The binder covers a mostly helical face of a DUF4365 domain-containing protein from Cyanophyceae. Hydrophobic side chains lie on either side of a central arginine and its polar neighbours, and an acidic loop borders the site.

Target sequence: MMKQDMKHFIAQRAENLAVVYLSRSHNLAIEHMRADYGLDLLVTILRDNLPTGRVFGVQVQAQEGLLQDTPVEIAFHLSPQERSYLKELPFPVCALLFTMDNDMGYGKWLRYPTANQTNPYSLAQSSWRCLDELPIEQMLKEVNAWYDQKSLPAVQLENS

The starting design is a 63-residue minibinder that meets this face mainly with its second and third helices.

Starting sequence: MRREAFRALIAELASLSPVFRDEAREYSDFLDRNEDDDELFDEFISLIEISIKRVKRLLKRRQ

The two are predicted to dock like this:
């Protein structure tokens, strides 16, 4: 039986692994969320070391066992309260899932940057991608493309 | 013995990135408040070793 301390350390570990992964880019500022409603991190995209108005959220989960017999979609869980909260956010949100037994990490968009703009309340239907094969710059490209298409540019931050 | 191995891995994790500074402190506090328990420490040691490998790979590819 795993002690409550083990569950705490596993969750903390996964959040720290997410920060290490995101920090592979020098163009991100990462904030830890204090309220636990469904976002663990808020990430601001930087340009020339200055914040832009472009952000995305990250939810981090840890899987204590191997996913050998369970698809990642089944292992990843959002409570109804979390799903409701995430659907209302006005920016992209990704999930990062770390399996603790085999050094694997996975990522996908939960509230995605490339959905057509007709349904901002759907959770993304994107596939899980192995983080070892996903450069963080690809995720940044996807977020930036989403902001470029919204017609709500970060004009005020660019003029500052 | 296992306590010593656990502490060494905590120190290694903390040395890889400041991101793990708070985690390392919490592990040290955990060690201080628990008696030696080989089964418990073996579980923690295994998970830390896997994480150290992951972090080293992530930091290497950052370049």
């Amino acid at each position: 039986m795993m002690k409550q301390d083990m569950k705490h350390f596993i969750a903390q570990r996964a959040e720290n692994l997410a920060v290490v992964y995101l920090s592979r880019s020098h163009n991100l500022a990462i904030e830890h969320m204090r309220a636990d409603y469904g976002l663990d991190l808020l990430v601001t995209i930087l340009r020339d070391n200055l914040p832009t108005g472009r952000v995305f959220g990250v939810q981090v989960q840890a899987q204590e066992g191997l996913l050998q017999d369970t698809p990642v979609e089944i292992a990843f869980h959002l409570s109804p309260q979390e799903r409701s909260y995430l659907k209302e956010l006005p920016f992209p949100v990704c999930a990062l899932l770390f399996t603790m037994d085999n050094d694997m990490g996975y990522g996908k968009w939960l509230r995605y940057p490339t959905a057509n703009q007709t349904n901002p309340y759907s959770l993304a239907q994107s596939s899980w991608r192995c983080l070892d094969e996903l450069p963080i710059e690809q995720m940044l490209k996807e977020v930036n493309a989403w902001y470029d298409q919204k017609s709500l540019p970060a004009v005020q931050l660019e003029n500052s | 013995m296992r306590r010593e191995a656990f502490r060494a891995l905590i120190a290694e994790l903390a040395s890889l990135s400041p991101v793990f500074r708070d985690e390392a402190r919490e592990y040290s506090d955990f060690l201080d408040r628990n008696e030696d328990d080989d089964e418990l420490f073996d579980e923690f040691i295994s998970l830390i070793e896997i994480s150290i490998k992951r972090v080293k790979r992530l930091l290497k590819r950052r370049q």

All structures and binding outcomes here come from computation, and none is measured. Each variant is made from the best design so far, called the reference, and compared with it. Mutations always refer to the binder.

## Variant 1: F44Y/L58F

Both positions are on binder helix 3, where Phe44 rests against target Met6 and Phe9, and Leu58 against target Val20. Predicted binding is stronger, and this variant becomes the reference.

Tyr44 keeps the old contacts and adds a hydrogen bond to the backbone of target Met6. Phe58 reaches beyond Val20 to target Tyr21, Phe98 and Leu131, suggesting that the ring fills this hydrophobic patch better than leucine. Either mutation could be responsible.

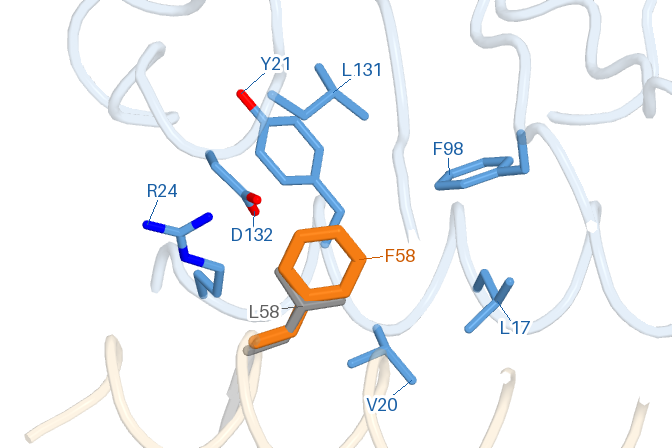
L58F near target Val20, Tyr21, Phe98 and Leu131, with the old side chain gray, the new one orange and target residues blue. The close-ups each come from a single predicted structure, whose polar contacts are dashed; a bond that most other predictions lack is treated as absent in the text.

## Variant 2: E23S

Glu23, on binder helix 2, lies against target Gln12 and Arg13, forming a salt bridge with Arg13 and a hydrogen bond to Asn16. The variant scores far below the reference.

The calculation cannot place it reliably on the target. Serine is short and uncharged, so it probably cannot replace the carboxylate's interactions at the centre of the site.

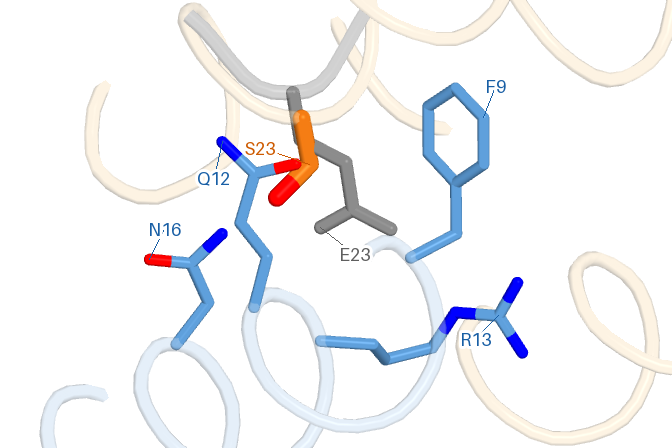
E23S laid onto the reference pose, beside target Gln12, Arg13 and Asn16.

## Variant 3: D22T

Asp22, also on binder helix 2, only grazes target Gln12. Computed binding is essentially unchanged, and the reference stays.

Threonine makes the same marginal contact. This position seems too peripheral for its charge to matter much, even though it adjoins binder Glu23.

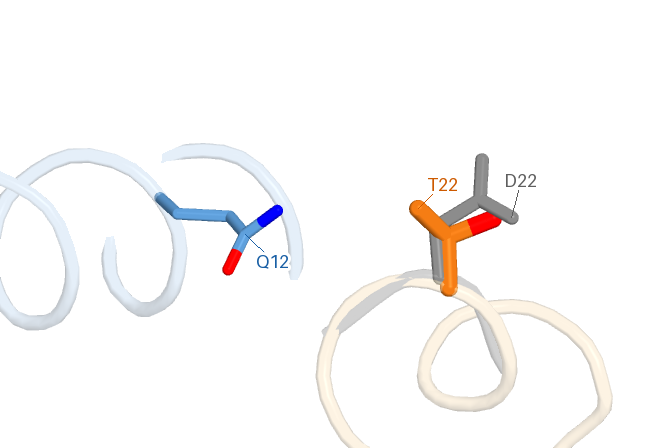
D22T beside target Gln12.

## Variant 4: E23A/I48L

Binder Glu23 engages target Gln12, Arg13 and Asn16, while Ile48 on helix 3 just brushes Arg13. The calculation strongly disfavors the pair.

No dependable binding mode emerges. Since replacing Glu23 alone was already so costly, the missing carboxylate is the likelier cause, although an effect of I48L cannot be excluded.

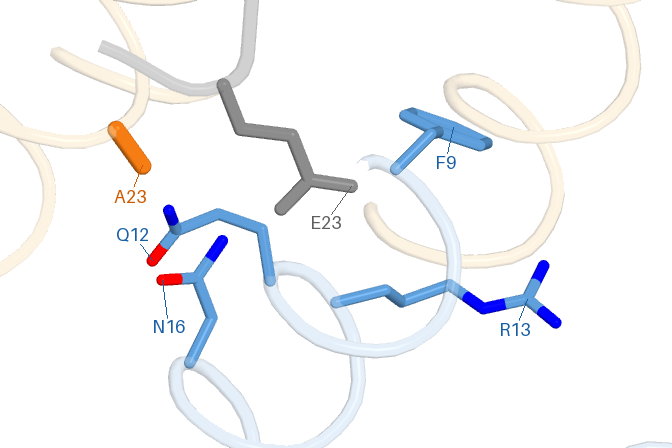
E23A with target Phe9, Gln12, Arg13 and Asn16.

## Variant 5: Y27K/R57Q

Tyr27, on binder helix 2, leans on target Phe9 and hydrogen bonds to Arg13. Arg57, on helix 3, forms salt bridges with target Asp103 and Asp132 and bonds to the Asp103 backbone. Computed binding goes down sharply.

The model gives no trustworthy pose. Lysine plausibly sacrifices aromatic packing while bringing positive charge near target Arg13, and glutamine cannot form salt bridges. The two effects cannot be separated here.

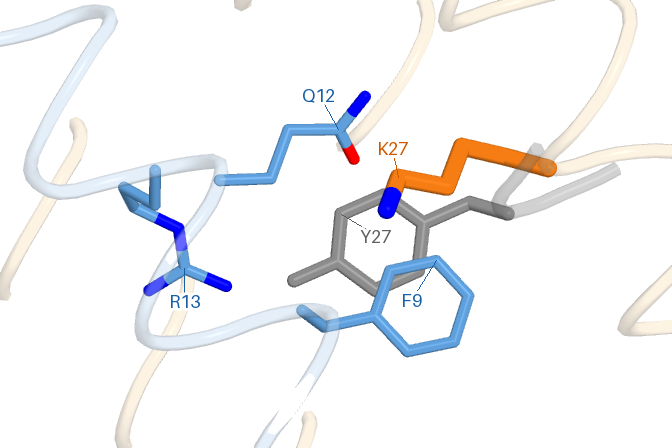
Y27K laid onto the reference pose, near target Phe9, Gln12 and Arg13.

## Variant 6: S17H/L47Y

Ser17 sits in a binder loop without any persistent target contact. Leu47, on helix 3, touches target Met6, Ile10 and Met100, and its backbone hydrogen bonds to Arg13. This variant outperforms the reference in silico and replaces it.

His17 now meets target Val20, and Tyr47 stays against Met6 and Ile10. Elsewhere, binder Phe58 gains contacts with target Leu17 and Arg24, while a few others disappear, including binder Tyr27's bond to Arg13. Recruiting the loop may help, but neither mutation is tested alone.

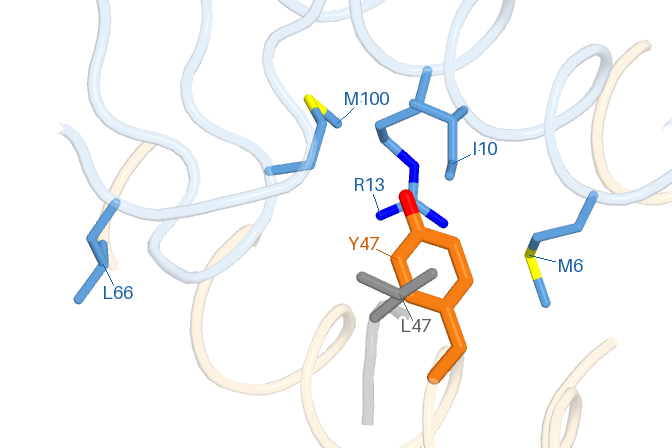
L47Y among target Met6, Ile10, Arg13 and Met100.

## Variant 7: Y27D/R54K

Binder Tyr27 rests on target Phe9. Arg54, on helix 3, runs along target loop residues Asp101, Asn102 and Asp103, bonding to the Asp101 backbone. Predicted binding is much weaker.

The binder shifts. Asp27 forms a salt bridge with target Arg13, and Lys54 finds target Leu17, Phe98 and nearby backbone groups, but helix 2 loses contacts with target His8 and Gln12. The new salt bridge apparently cannot offset the lost ring, the arginine replacement or the rearrangement.

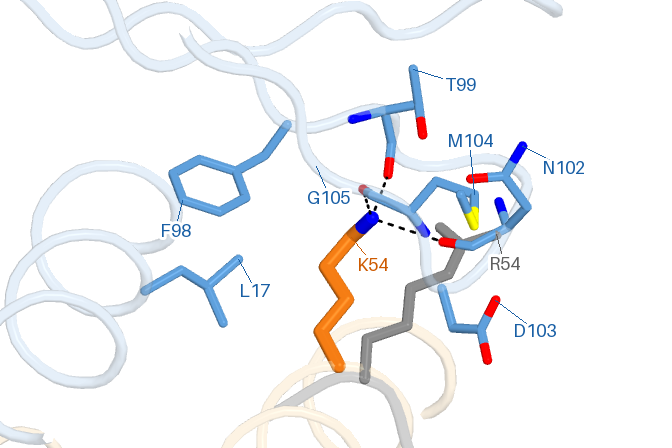
R54K with the old binder laid onto the new pose, near target Leu17, Phe98, Asp103 and Met104.

## Variant 8: F20Y/E23M

On binder helix 2, Phe20 touches target Asn16, and Glu23 holds its polar contacts with Arg13 and Asn16. The variant underperforms in silico by a wide margin.

In a shifted pose, Tyr20 contacts target Asn16 and Val20, while Met23 lies against Phe9. Methionine has the length of glutamate without the charge, which suggests that reach alone is insufficient, though F20Y may contribute.

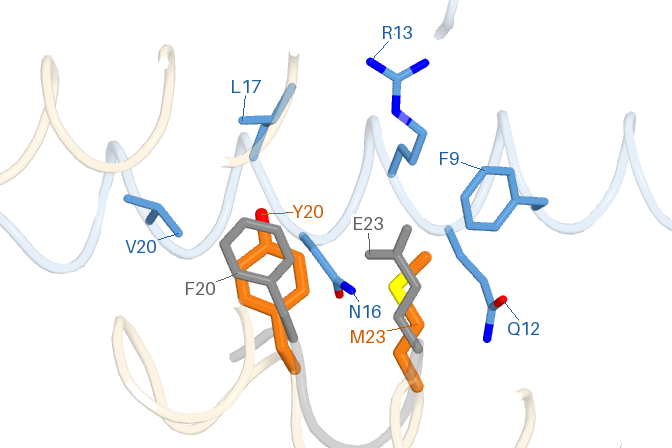
E23M and F20Y with target Phe9, Arg13, Asn16 and Val20.

## Variant 9: E23K/R61I

Binder Glu23 pairs with target Arg13, and Arg61, at the end of helix 3, pairs with target Asp132. The result falls far below the reference in the calculation.

The binder's placement becomes uncertain. Both salt bridges are ruled out by the new side chains, and Lys23 would be expected to repel target Arg13.

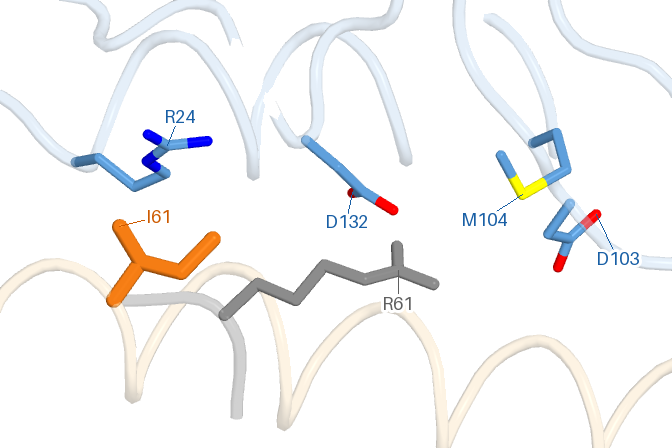
R61I near target Arg24, Asp103 and Asp132.

## Variant 10: S51D

Ser51, on binder helix 3, hydrogen bonds to target Arg13. Computed binding drops steeply.

There is no reliable complex to inspect. Aspartate beside arginine sounds attractive, but it is larger than serine and costly to bury, and target Asp103 is nearby. Crowding, desolvation or repulsion could each explain the loss.

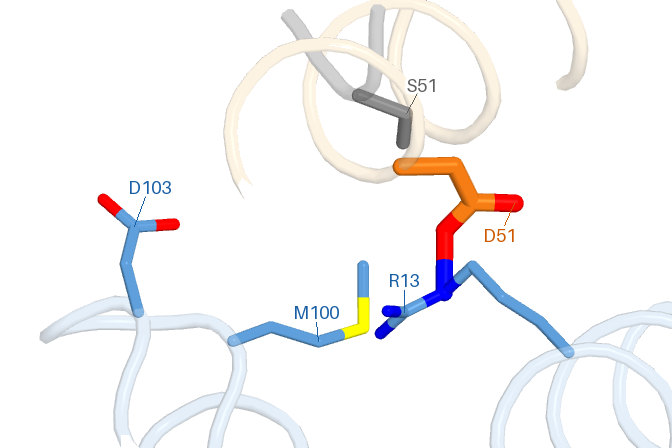
S51D with target Arg13, Met100 and Asp103.

## Variant 11: F58A/R61E

Binder Phe58 sits against target Leu17, Val20 and Phe98, with a backbone hydrogen bond to Arg24. Binder Arg61 pairs with target Asp132. This combination is heavily disfavored by the calculation.

The pose moves, and Ala58 only skims target Val20 and Arg24. Glu61 gains a salt bridge with Arg24 but lies near the like charge of Asp132. Uncovering the hydrophobic patch is a plausible cause, possibly compounded by that repulsion.

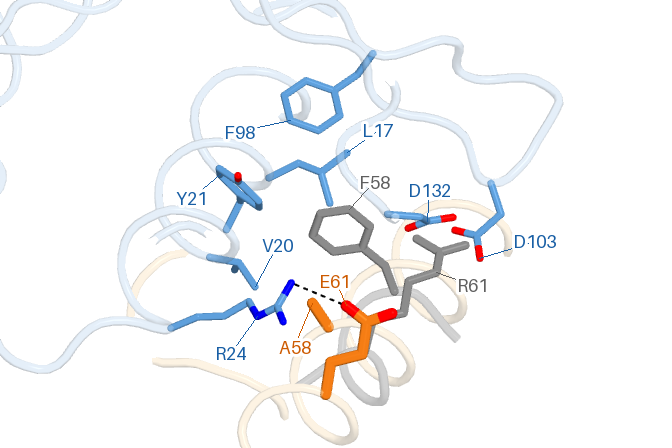
R61E and F58A with target Val20, Arg24, Phe98 and Asp132.

## Variant 12: S15R

Ser15, on binder helix 1, makes no lasting contact with the target. Computed binding goes up, and the mutation is carried into a new reference.

Arg15 has no steady target partner either, so direct contacts do not explain the gain. Binder Leu13 and Tyr27 now engage target Arg13, and binder Phe20 regains Val20, while some other contacts fade. The effect may be indirect, through helix stability or overall charge.

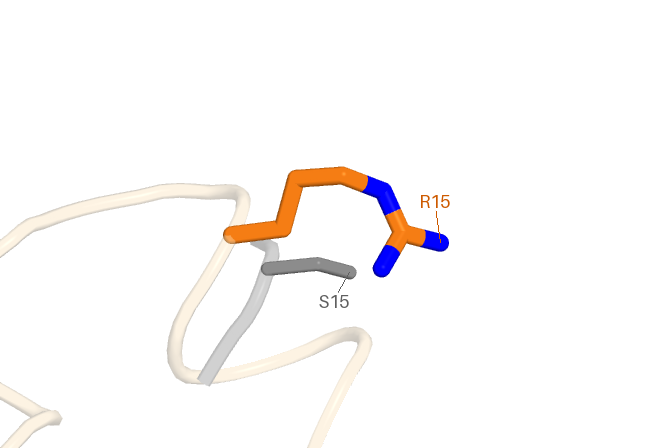
S15R, with no target residue close enough to be drawn.

## Variant 13: R61S

In this reference, binder Arg61 bonds to the backbone of target Asp132 but sits near the positive charge of target Arg24. The variant scores about level with the reference, which is kept.

Ser61 hydrogen bonds to Arg24, and binder Tyr47 loses a bond to the backbone of target Glu64. Relief of repulsion and the new bond may roughly balance the losses.

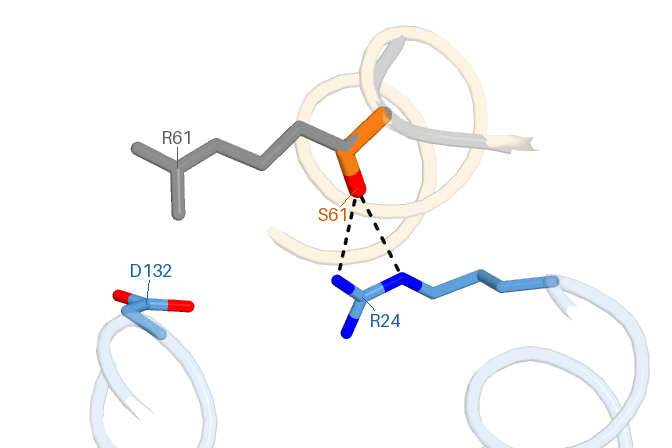
R61S with target Arg24 and Asp132.

## Variant 14: E23L/Y27K

Binder Glu23 and Tyr27 both interact with target Arg13, and they also contact target Asn16 and Phe9 respectively. Predicted binding weakens greatly.

The calculation settles on no convincing arrangement. Leucine cannot pair with the arginine and lysine would tend to repel it, so the central polar network is probably lost.

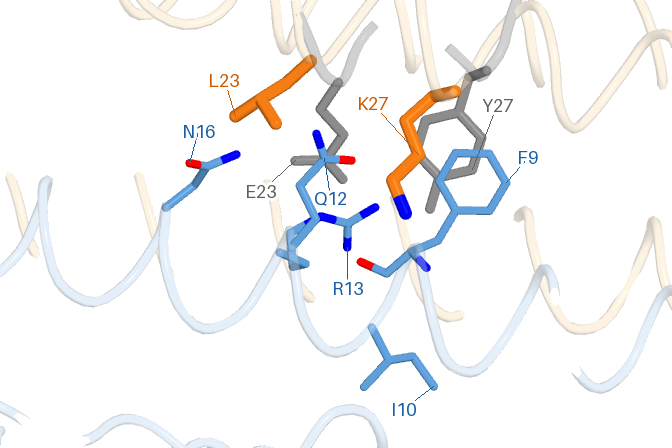
E23L and Y27K laid onto the reference pose, near target Phe9, Arg13 and Asn16.

## Variant 15: H17Y/Y27L

Binder His17 touches target Val20, while Tyr27 covers target Phe9 and bonds to Arg13. In silico, the variant badly underperforms the reference.

Its pose is unresolved. Leucine is hydrophobic but lacks tyrosine's ring and hydroxyl, which fits the other losses involving position 27. Still, H17Y could share the blame.

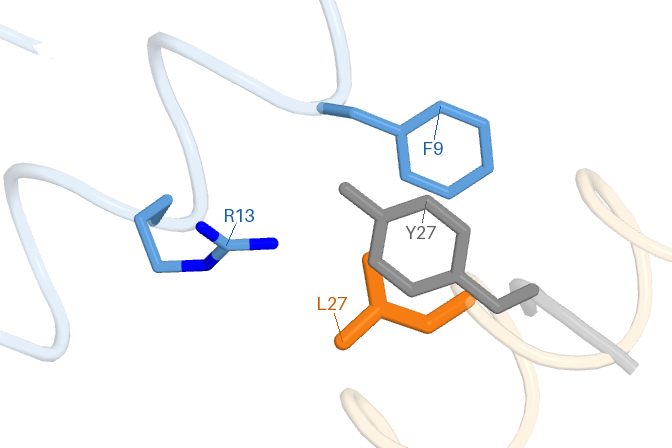
Y27L laid onto the reference pose, beside target Phe9 and Arg13.

## Variant 16: I50Y/R54Y

On binder helix 3, Ile50 lies against target Asp101 and Asn102. Arg54 touches target Leu17 and Phe98, pairs with Asp103, and bonds to the backbones of Thr99, Asn102 and Met104. The variant scores far below the reference.

Tyr50 contacts target Met100 and Asp103, and Tyr54 contacts Leu17, Phe98, Asp103 and Met104, but the salt bridge and backbone bonds are gone. Aromatic packing seems a poor substitute for them, although added bulk at position 50 may also hurt.

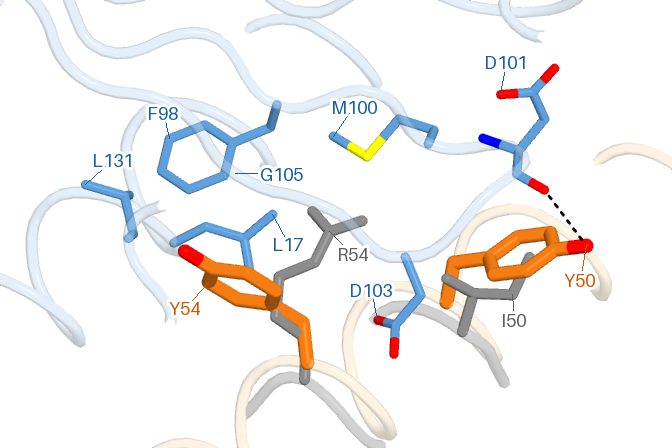
R54Y and I50Y with target Leu17, Phe98, Met100 and Asp103.

## The resulting design

The best design is variant 12, carrying S15R/S17H/F44Y/L47Y/L58F. Its predicted binding is far stronger than the starting design's, and its interface is modelled with confidence.

Final sequence: MRREAFRALIAELARLHPVFRDEAREYSDFLDRNEDDDELFDEYISYIEISIKRVKRFLKRRQ

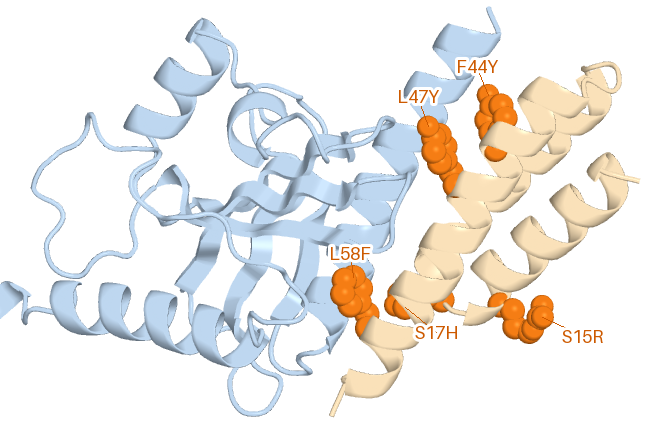
The final complex, with the target pale blue, the binder pale orange and side chains that differ from the start as orange spheres.

The predictions favor a binder organized around target Arg13. The clearest evidence, from single mutations, supports glutamate at binder position 23 and a small, neutral hydrogen-bonding serine at 51. Tyrosine at 27, linking target Phe9 and Arg13, and arginines at 54 and 57, facing the acidic loop, also look important, though each is changed only alongside another position.

On the hydrophobic flanks, the favored designs have aromatic side chains: tyrosines at binder 44 and 47 over target Met6, and Phe58 and His17 by target Val20. Arginine at binder 15 is favored without a clear structural reason, while positions 22 and 61 tolerate the small polar replacements tried.

The calculations argue against removing or reversing the charge at 23 and against aspartate at 51. More tentatively, they disfavor losing the rings at 27 and 58 or replacing the arginines that face the acidic loop, even when the variant gains a salt bridge elsewhere.